An exposed phenylalanine, lying on a strand among prolines and charged side chains, was the landmark of this site on the target, a bacterial clan AA aspartic protease of the AF_0612 family.

Target sequence: MGHVFTEIELSNPRDPGLLPVKVTALADTGALMLCIPEHLALQLKLETESEREVSVADGRSKNVPYVGPIRVQFGKRFCFVGALVLGDEVLLGAVPMEDMGLVVSPGRREITPDPASPNIPRARVKSLTGQ

The starting design was a 63-residue minibinder: DRLEVIVNVDDEDLAEYFARLLLWLANREAFGSDKPVTAEELRELFAKYREFYPMTVEIRPIR

Folding the sequences together gives this model.
């Protein structure tokens, strides 16, 4: 099956006392977003931000919840993203992988950090304004 | 309707964590949310983190 699986940690930054959840995710560069099953969204107490129209495998469209923020951790790298509540498994799409600077190696069936990609965003907390 | 948020922590990794989190919250309207970021939401958020970490947070509207 040429699928690439990896272990990631998900947590809800709105509830820092809630335990993170370690999951096996399918790396899917054909998907744009992080996708999570409904039971995981409930376990993490994630809030719906909006609904998104998505195309399902048979060409139909449906509206699914978009929830967040979610902290996604892979090794020493992390990002904050939203997720579509869709399907039975965790799909790690292009957005979270690009945000964390990850490279999929299908021949080696692994995900590794891109050494050319910066790991740390440039931000000064004391000078940030909420916009 | 803009907010100034100043977070002081002694942990550089935690400061970066909050900078990234605030960036996501500030941009969520661009991702389709119809919920603007409010000062009350941010105060609730940081109140939870103050239970775990020594920190100060100042949130005020910009005229």
């Amino acid at each position: 099956m040429g699928h690439v699986f990896t272990e990631i940690e998900l947590s809800n930054p709105r509830d820092p006392g809630l335990l993170p959840v370690k999951v096996t995710a399918l790396a899917d560069t054909g998907a744009l977003m992080l996708c999570i099953p409904e039971h995981l969204a409930l376990q993490l107490k994630l809030e719906t931000e909006s609904e998104r129209e998505v195309s399902v495998a048979d060409g139909r469209s449906k509206n699914v919840p978009y929830v967040g923020p979610i902290r996604v951790q892979f090794g020493k790298r992390f990002c904050f993203v939203g997720a579509l509540v869709l399907g039975d498994e965790v799909l790690l799409g292009a957005v979270p992988m690009e945000d964390m600077g990850l490279v999929v190696s299908p021949g080696r069936r692994e995900i590794t950090p891109d050494p050319a990609s910066p790991n740390i965003p440039r931000a000064r907390v004391k000078s940030l304004t909420g916009q | 309707d803009r907010l100034e948020v100043i977070v002081n922590v002694d942990d550089e990794d935690l400061a970066e964590y909050f900078a990234r989190l605030l960036l996501w919250l500030a941009n969520r309207e661009a991702f389709g949310s119809d919920k603007p970021v409010t000062a009350e939401e941010l105060r609730e958020l940081f109140a939870k983190y103050r239970e775990f970490y020594p920190m100060t947070v100042e949130i005020r509207p910009i005229r």

However plausible, the structures and binding effects described here were all computed, not measured.

The binder's first helix laid Tyr17, Arg20, Leu21 and Trp24 against that phenylalanine, target Phe80. Its second helix covered the target loop from Pro13 to Gly17, and the loop between the helices ran past target Thr48 and Glu49. Each candidate was made from the best design so far and compared with it, and its mutations were kept only if it ranked better.

The first candidate, F31Y, ranked about the same as the start. Binder residue 31, at the end of the first helix, hydrogen-bonded to target Arg52 through its own backbone. Tyrosine preserved that bond and added packing against target Tyr66, to no evident benefit.

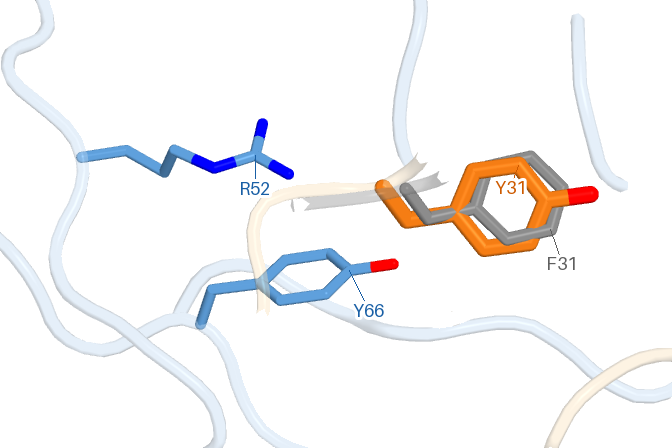
F31Y beside target Arg52 and Tyr66, with the old side chain gray, the new one orange and target residues blue. Throughout, dashed lines are the polar contacts of just the one model drawn; a bond that most other predictions lack is treated as absent in the text.

Y49R, in the second helix, ranked far worse. Binder Tyr49 had rested on target Pro13 and Pro16 and hydrogen-bonded to the Pro13 backbone, whereas the arginine variant could not be placed reliably. Proline rings pack well against aromatic faces, so a flexible, charged chain was probably a poor substitute.

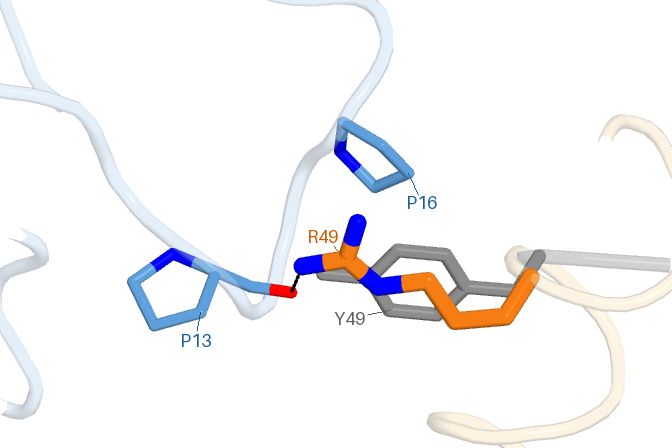
Y49R with target Pro13 and Pro16.

F31T left the ranking essentially unchanged. The backbone bond to target Arg52 survived without a ring at this position. Elsewhere, binder Arg20 gained a salt bridge to target Asp99, and binder Lys35 replaced Ser33 in packing against target Glu49.

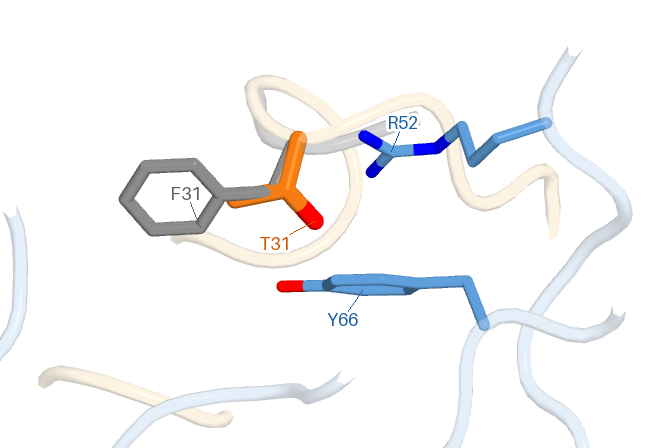
F31T with target Arg52 and Tyr66.

The calculation disfavored L21F combined with F31L. Binder Leu21 had sat among target Pro13, Pro69 and Phe80; phenylalanine touched all three and Arg14 too, but binder Tyr49 lost its packing on Pro13. Binder Leu31 kept the usual backbone bond, which made position 21 the likelier cause.

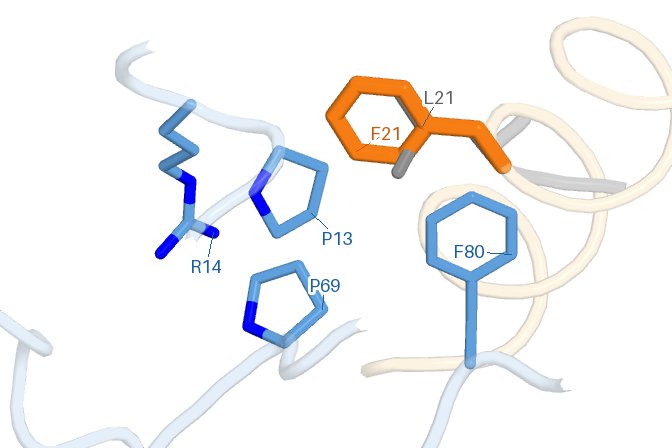
L21F among target Pro13, Arg14, Pro69 and Phe80.

L21F alone also ranked worse, showing that it needed no help from F31L to do harm. The ring met target Pro13 and Phe80 but not Pro69, and binder Tyr49 again stopped packing on Pro13. Leucine apparently fitted a space in which a larger, stiffer side chain disturbed its neighbors.

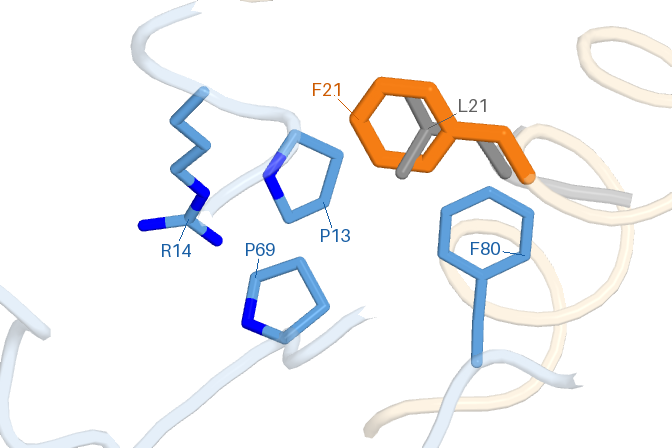
The single mutation L21F with target Pro13, Arg14, Pro69 and Phe80.

A candidate carrying F31I and F52L was neither favored nor disfavored, although the binder shifted on the target. Its Ile31 held the backbone bond to target Arg52 and touched Tyr66. In the second helix, binder Phe52 had covered target Pro16 and Gly17, while the smaller leucine reached only Pro16.

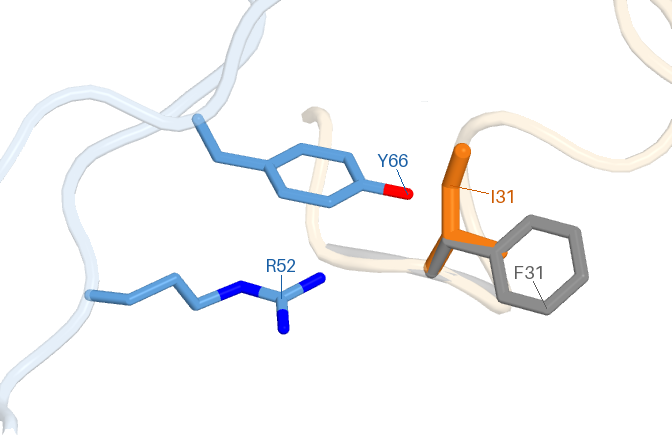
F31I near target Arg52 and Tyr66.

V5W with R20Y was strongly disfavored, and no dependable complex emerged. Binder Val5, in the first strand, had only grazed target Val125 and residues 128 to 130. Binder Arg20 had lain along target Phe78, Phe80 and Pro121 while hydrogen-bonding to the Phe78 backbone. Tyrosine may have been unable to do both jobs, or tryptophan may have crowded the binder's fold.

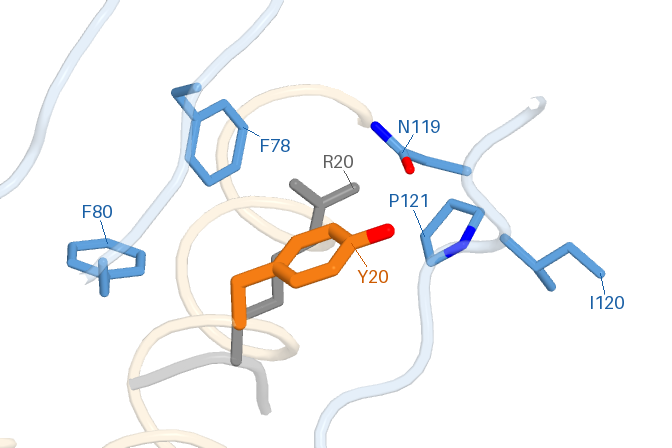
R20Y with target Phe78, Phe80, Asn119, Ile120 and Pro121.

K48R and Y49W, adjacent in the second helix, together ranked better and were carried forward. Binder Arg48 stayed on target Pro16 but gave up the lysine's hydrogen bond to the Arg14 backbone. Binder Trp49 kept the bond to the target Pro13 backbone and the packing on Pro16, though it no longer packed on Pro13. Binder Tyr17 picked up that proline and left target Phe78, and binder Phe31 gained a backbone bond to target Tyr66. Tryptophan, like tyrosine, pairs an aromatic face with a hydrogen-bond donor, which plausibly suited this loop, but the gain could not be assigned to either mutation.

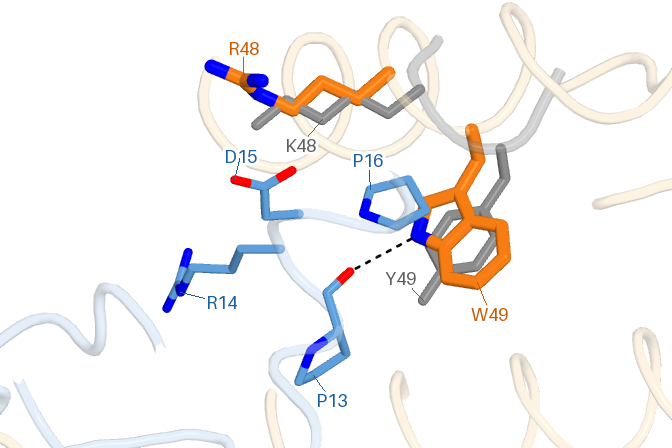
Y49W and K48R against target Pro13, Arg14, Asp15 and Pro16.

With L21R and D34E, the design ranked far worse and had no convincing binding mode. Arginine put a charge where binder Leu21 had met the nonpolar surfaces of target Pro13, Pro69 and Phe80, close to the positive Arg14. That seemed the likelier problem, though the loop mutation could not be cleared: binder Asp34 had paired backbone to backbone with target Glu49 and leaned on Ser50.

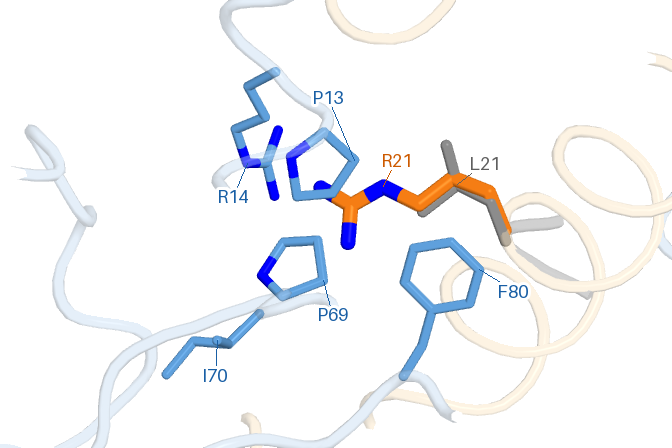
L21R, laid onto the earlier design's pose, with target Pro13, Arg14, Pro69, Ile70 and Phe80.

The pair L22F and K35L ranked worse. In the first helix, binder residue 22 exchanged target Leu128 for Val125. In the loop, binder Lys35 had donated a hydrogen bond to the backbone of target Thr48, which a leucine side chain cannot do, and Leu35 found no lasting partner. Binder Ser33 also lost its packing on target Glu49. A loosened loop was a reasonable explanation, but L22F may have contributed.

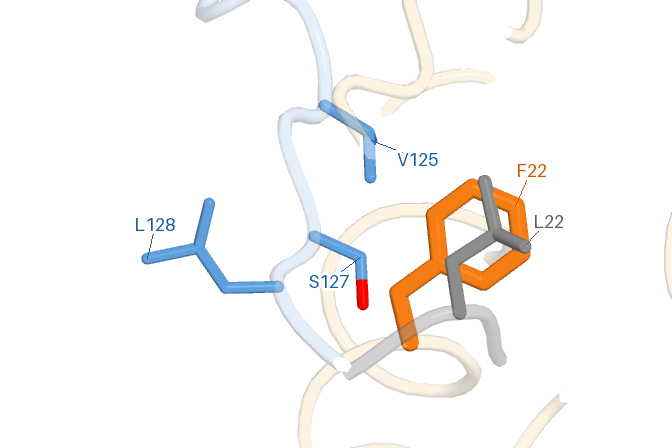
L22F with target Val125, Ser127 and Leu128.

K35R came out about level with the best design so far. Arginine traded the bond to target Thr48 for a salt bridge with Glu49, but it also approached target Arg14. The attraction and repulsion may have roughly cancelled.

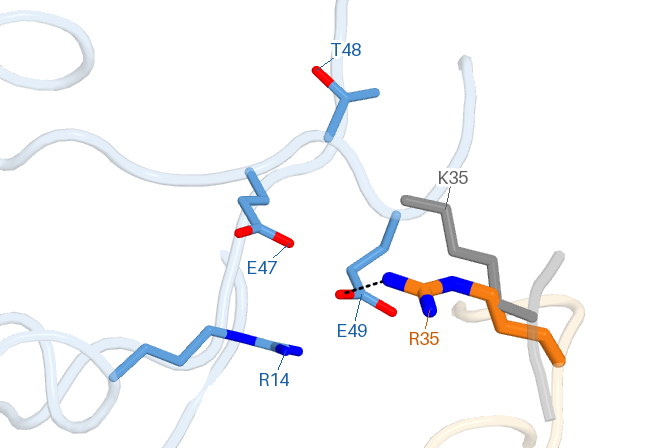
K35R among target Arg14, Glu47, Thr48 and Glu49.

R20K with L23R, both in the first helix, was favored by the calculation and became the best design so far. Binder Lys20 did what arginine had done, lying against target Phe78 and Phe80 and hydrogen-bonding to the Phe78 backbone. Binder residue 23 had no persistent target contact before or after. Farther off, binder Asn8 gained a hydrogen bond to target Arg124, and binder Trp24 lost touch with target Gly68. The contacts at the mutated positions did not explain the gain, and neither mutation was tried alone.

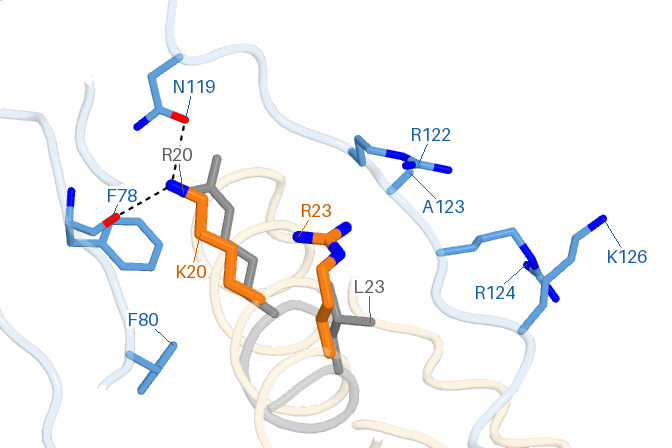
R20K and L23R with target Phe78, Phe80, Asn119, Arg122, Ala123, Arg124 and Lys126.

Combining L3R with L22T gave a candidate that ranked far worse and could not be docked with any certainty. Binder Leu3, in the first strand, had shared a main-chain hydrogen bond with target Leu128, and binder Leu22 had by then settled against target Val125. Replacing both leucines with polar residues could have weakened the binder's fold or its hold on this stretch of the target.

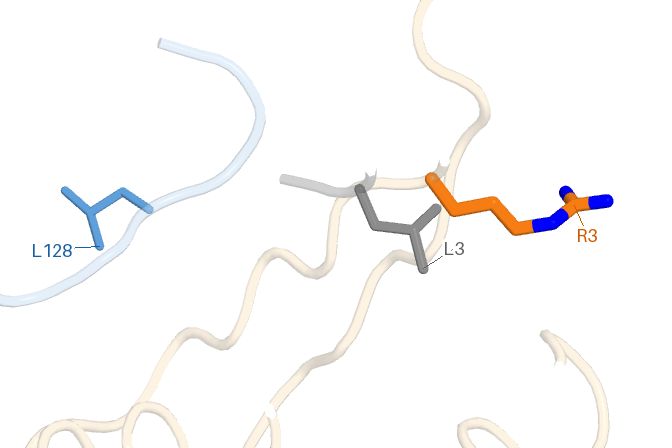
L3R beside target Leu128.

N8T, in the first strand, was disfavored. The hydrogen bond from binder Asn8 to target Arg124 disappeared and nothing steady replaced it, presumably because threonine's hydroxyl had less reach than the amide.

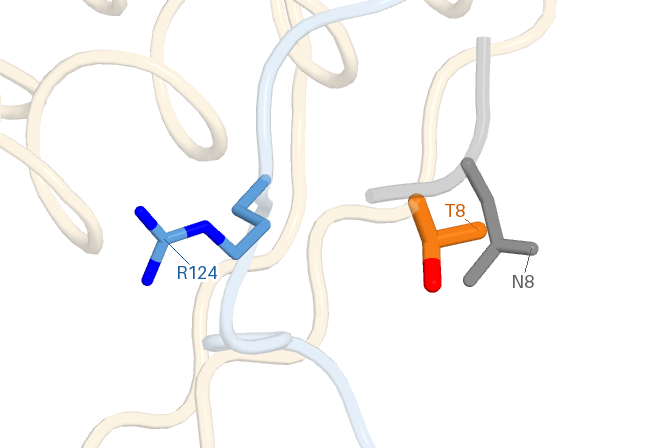
N8T beside target Arg124.

A19V ranked worse as well. Binder Ala19, in the first helix, had just brushed target Val125, and the larger valine made no consistent contact. Binder Arg2 gained packing on target Ser127, but the bond between binder Asn8 and target Arg124 was lost. A branched residue, less comfortable in a helix than alanine, may have nudged the binder's strand.

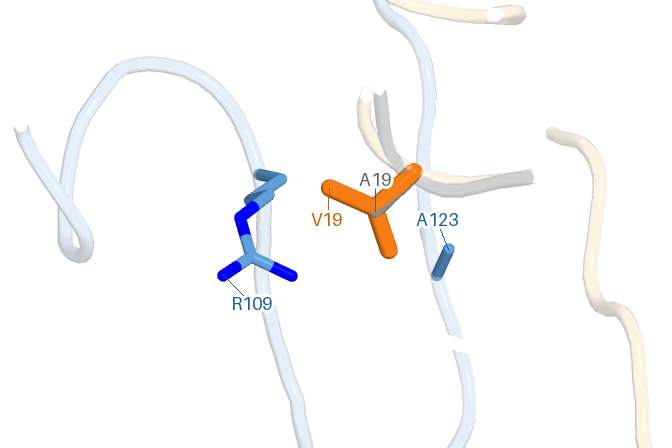
A19V, with the old binder laid onto the new pose, near target Arg109 and Ala123.

D10P and F52R together made no real difference to the ranking. Binder residue 10, in a loop, had no regular contact in either form, and the new arginine at binder position 52 kept target Pro16 but not Gly17. Binder Trp24 regained target Gly68, while binder Asn8 again let go of target Arg124, so losing that bond did not always bring a net penalty.

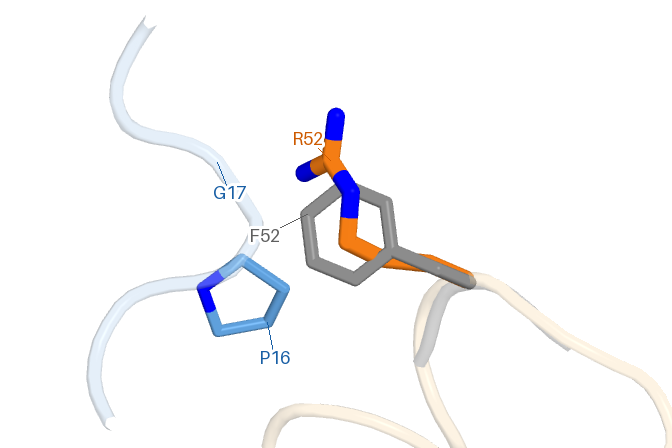
F52R with target Pro16 and Gly17.

F18P with R23H was heavily disfavored, leaving the binder's placement unresolved. Neither original residue had been in steady contact with the target, so direct contacts offered no explanation. Proline lacks the backbone NH that a helix needs and probably disrupted the first helix, though histidine's part was not separated.

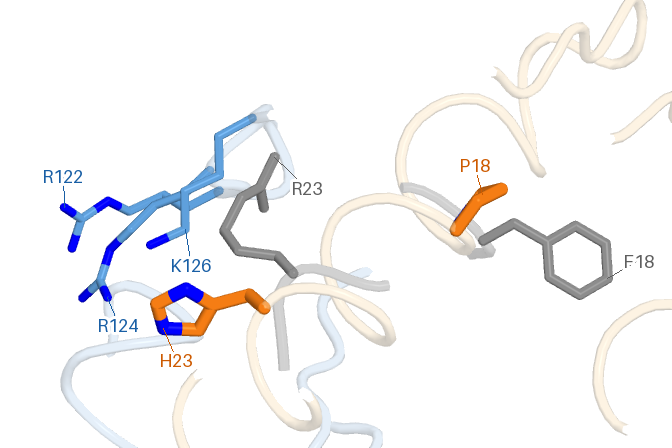
R23H and F18P with target Arg122, Arg124 and Lys126.

L25F, in the first helix, ranked better and was kept. Binder Leu25 had scarcely reached target Arg14, whereas phenylalanine packed against both Arg14 and Pro69, and binder Trp24 recovered its contact with target Gly68. The ring seemed to fill spare room at the edge of the patch, one helical turn from position 21, where the same substitution had been disfavored.

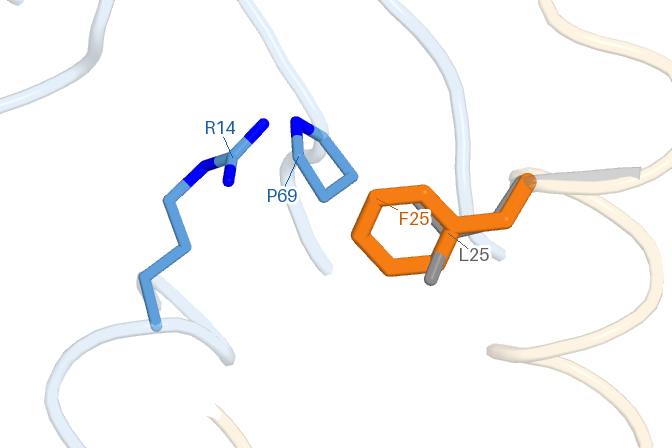
L25F with target Arg14 and Pro69.

That candidate was the best overall, carrying R20K, L23R, L25F, K48R and Y49W. It ranked far better than the start, and its interface was predicted with confidence.

Final sequence: DRLEVIVNVDDEDLAEYFAKLLRWFANREAFGSDKPVTAEELRELFARWREFYPMTVEIRPIR

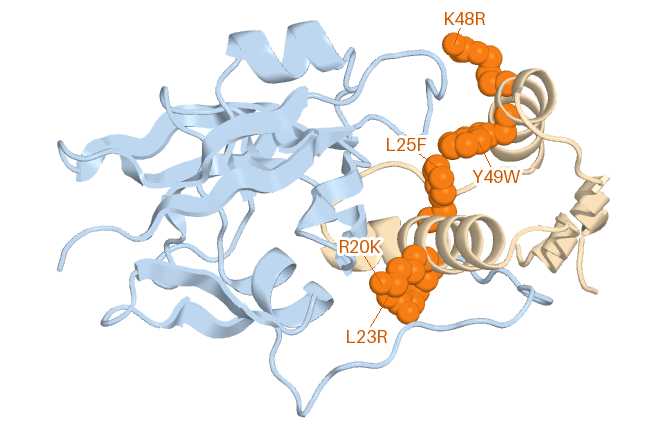
The whole final complex, with the target pale blue, the binder pale orange and side chains that differ from the start as orange spheres.

The predictions favored a helix with a largely nonpolar face over target Pro13, Pro69 and Phe80. Binder Tyr17 and Trp24 made broad contacts there, although neither was varied. Leucine was preferred at binder position 21 and phenylalanine at 25, the only gain traced to a single mutation. Position 20 suited lysine or arginine, long enough to lie on target Phe78 and Phe80 while donating a hydrogen bond. Against the target's Pro13 and Pro16, the calculation favored an aromatic donor at binder position 49, with tryptophan beside Arg48 the best combination tried.

Around that center, the favored designs kept polar partners: binder Arg28 and Ser33 for target Glu49, binder Glu41 for target Arg14, a basic residue at binder position 35 and asparagine at 8. Binder position 31, which bonded through its backbone, was permissive, and 52 appeared so too. The predictions argued against extra bulk at binder positions 19 and 21 and against arginine at 49. On the weaker evidence of paired mutations, they also argued against a charge at 21, an aromatic ring at 20, polar replacements for the leucines at 3 and 22, and proline within the first helix.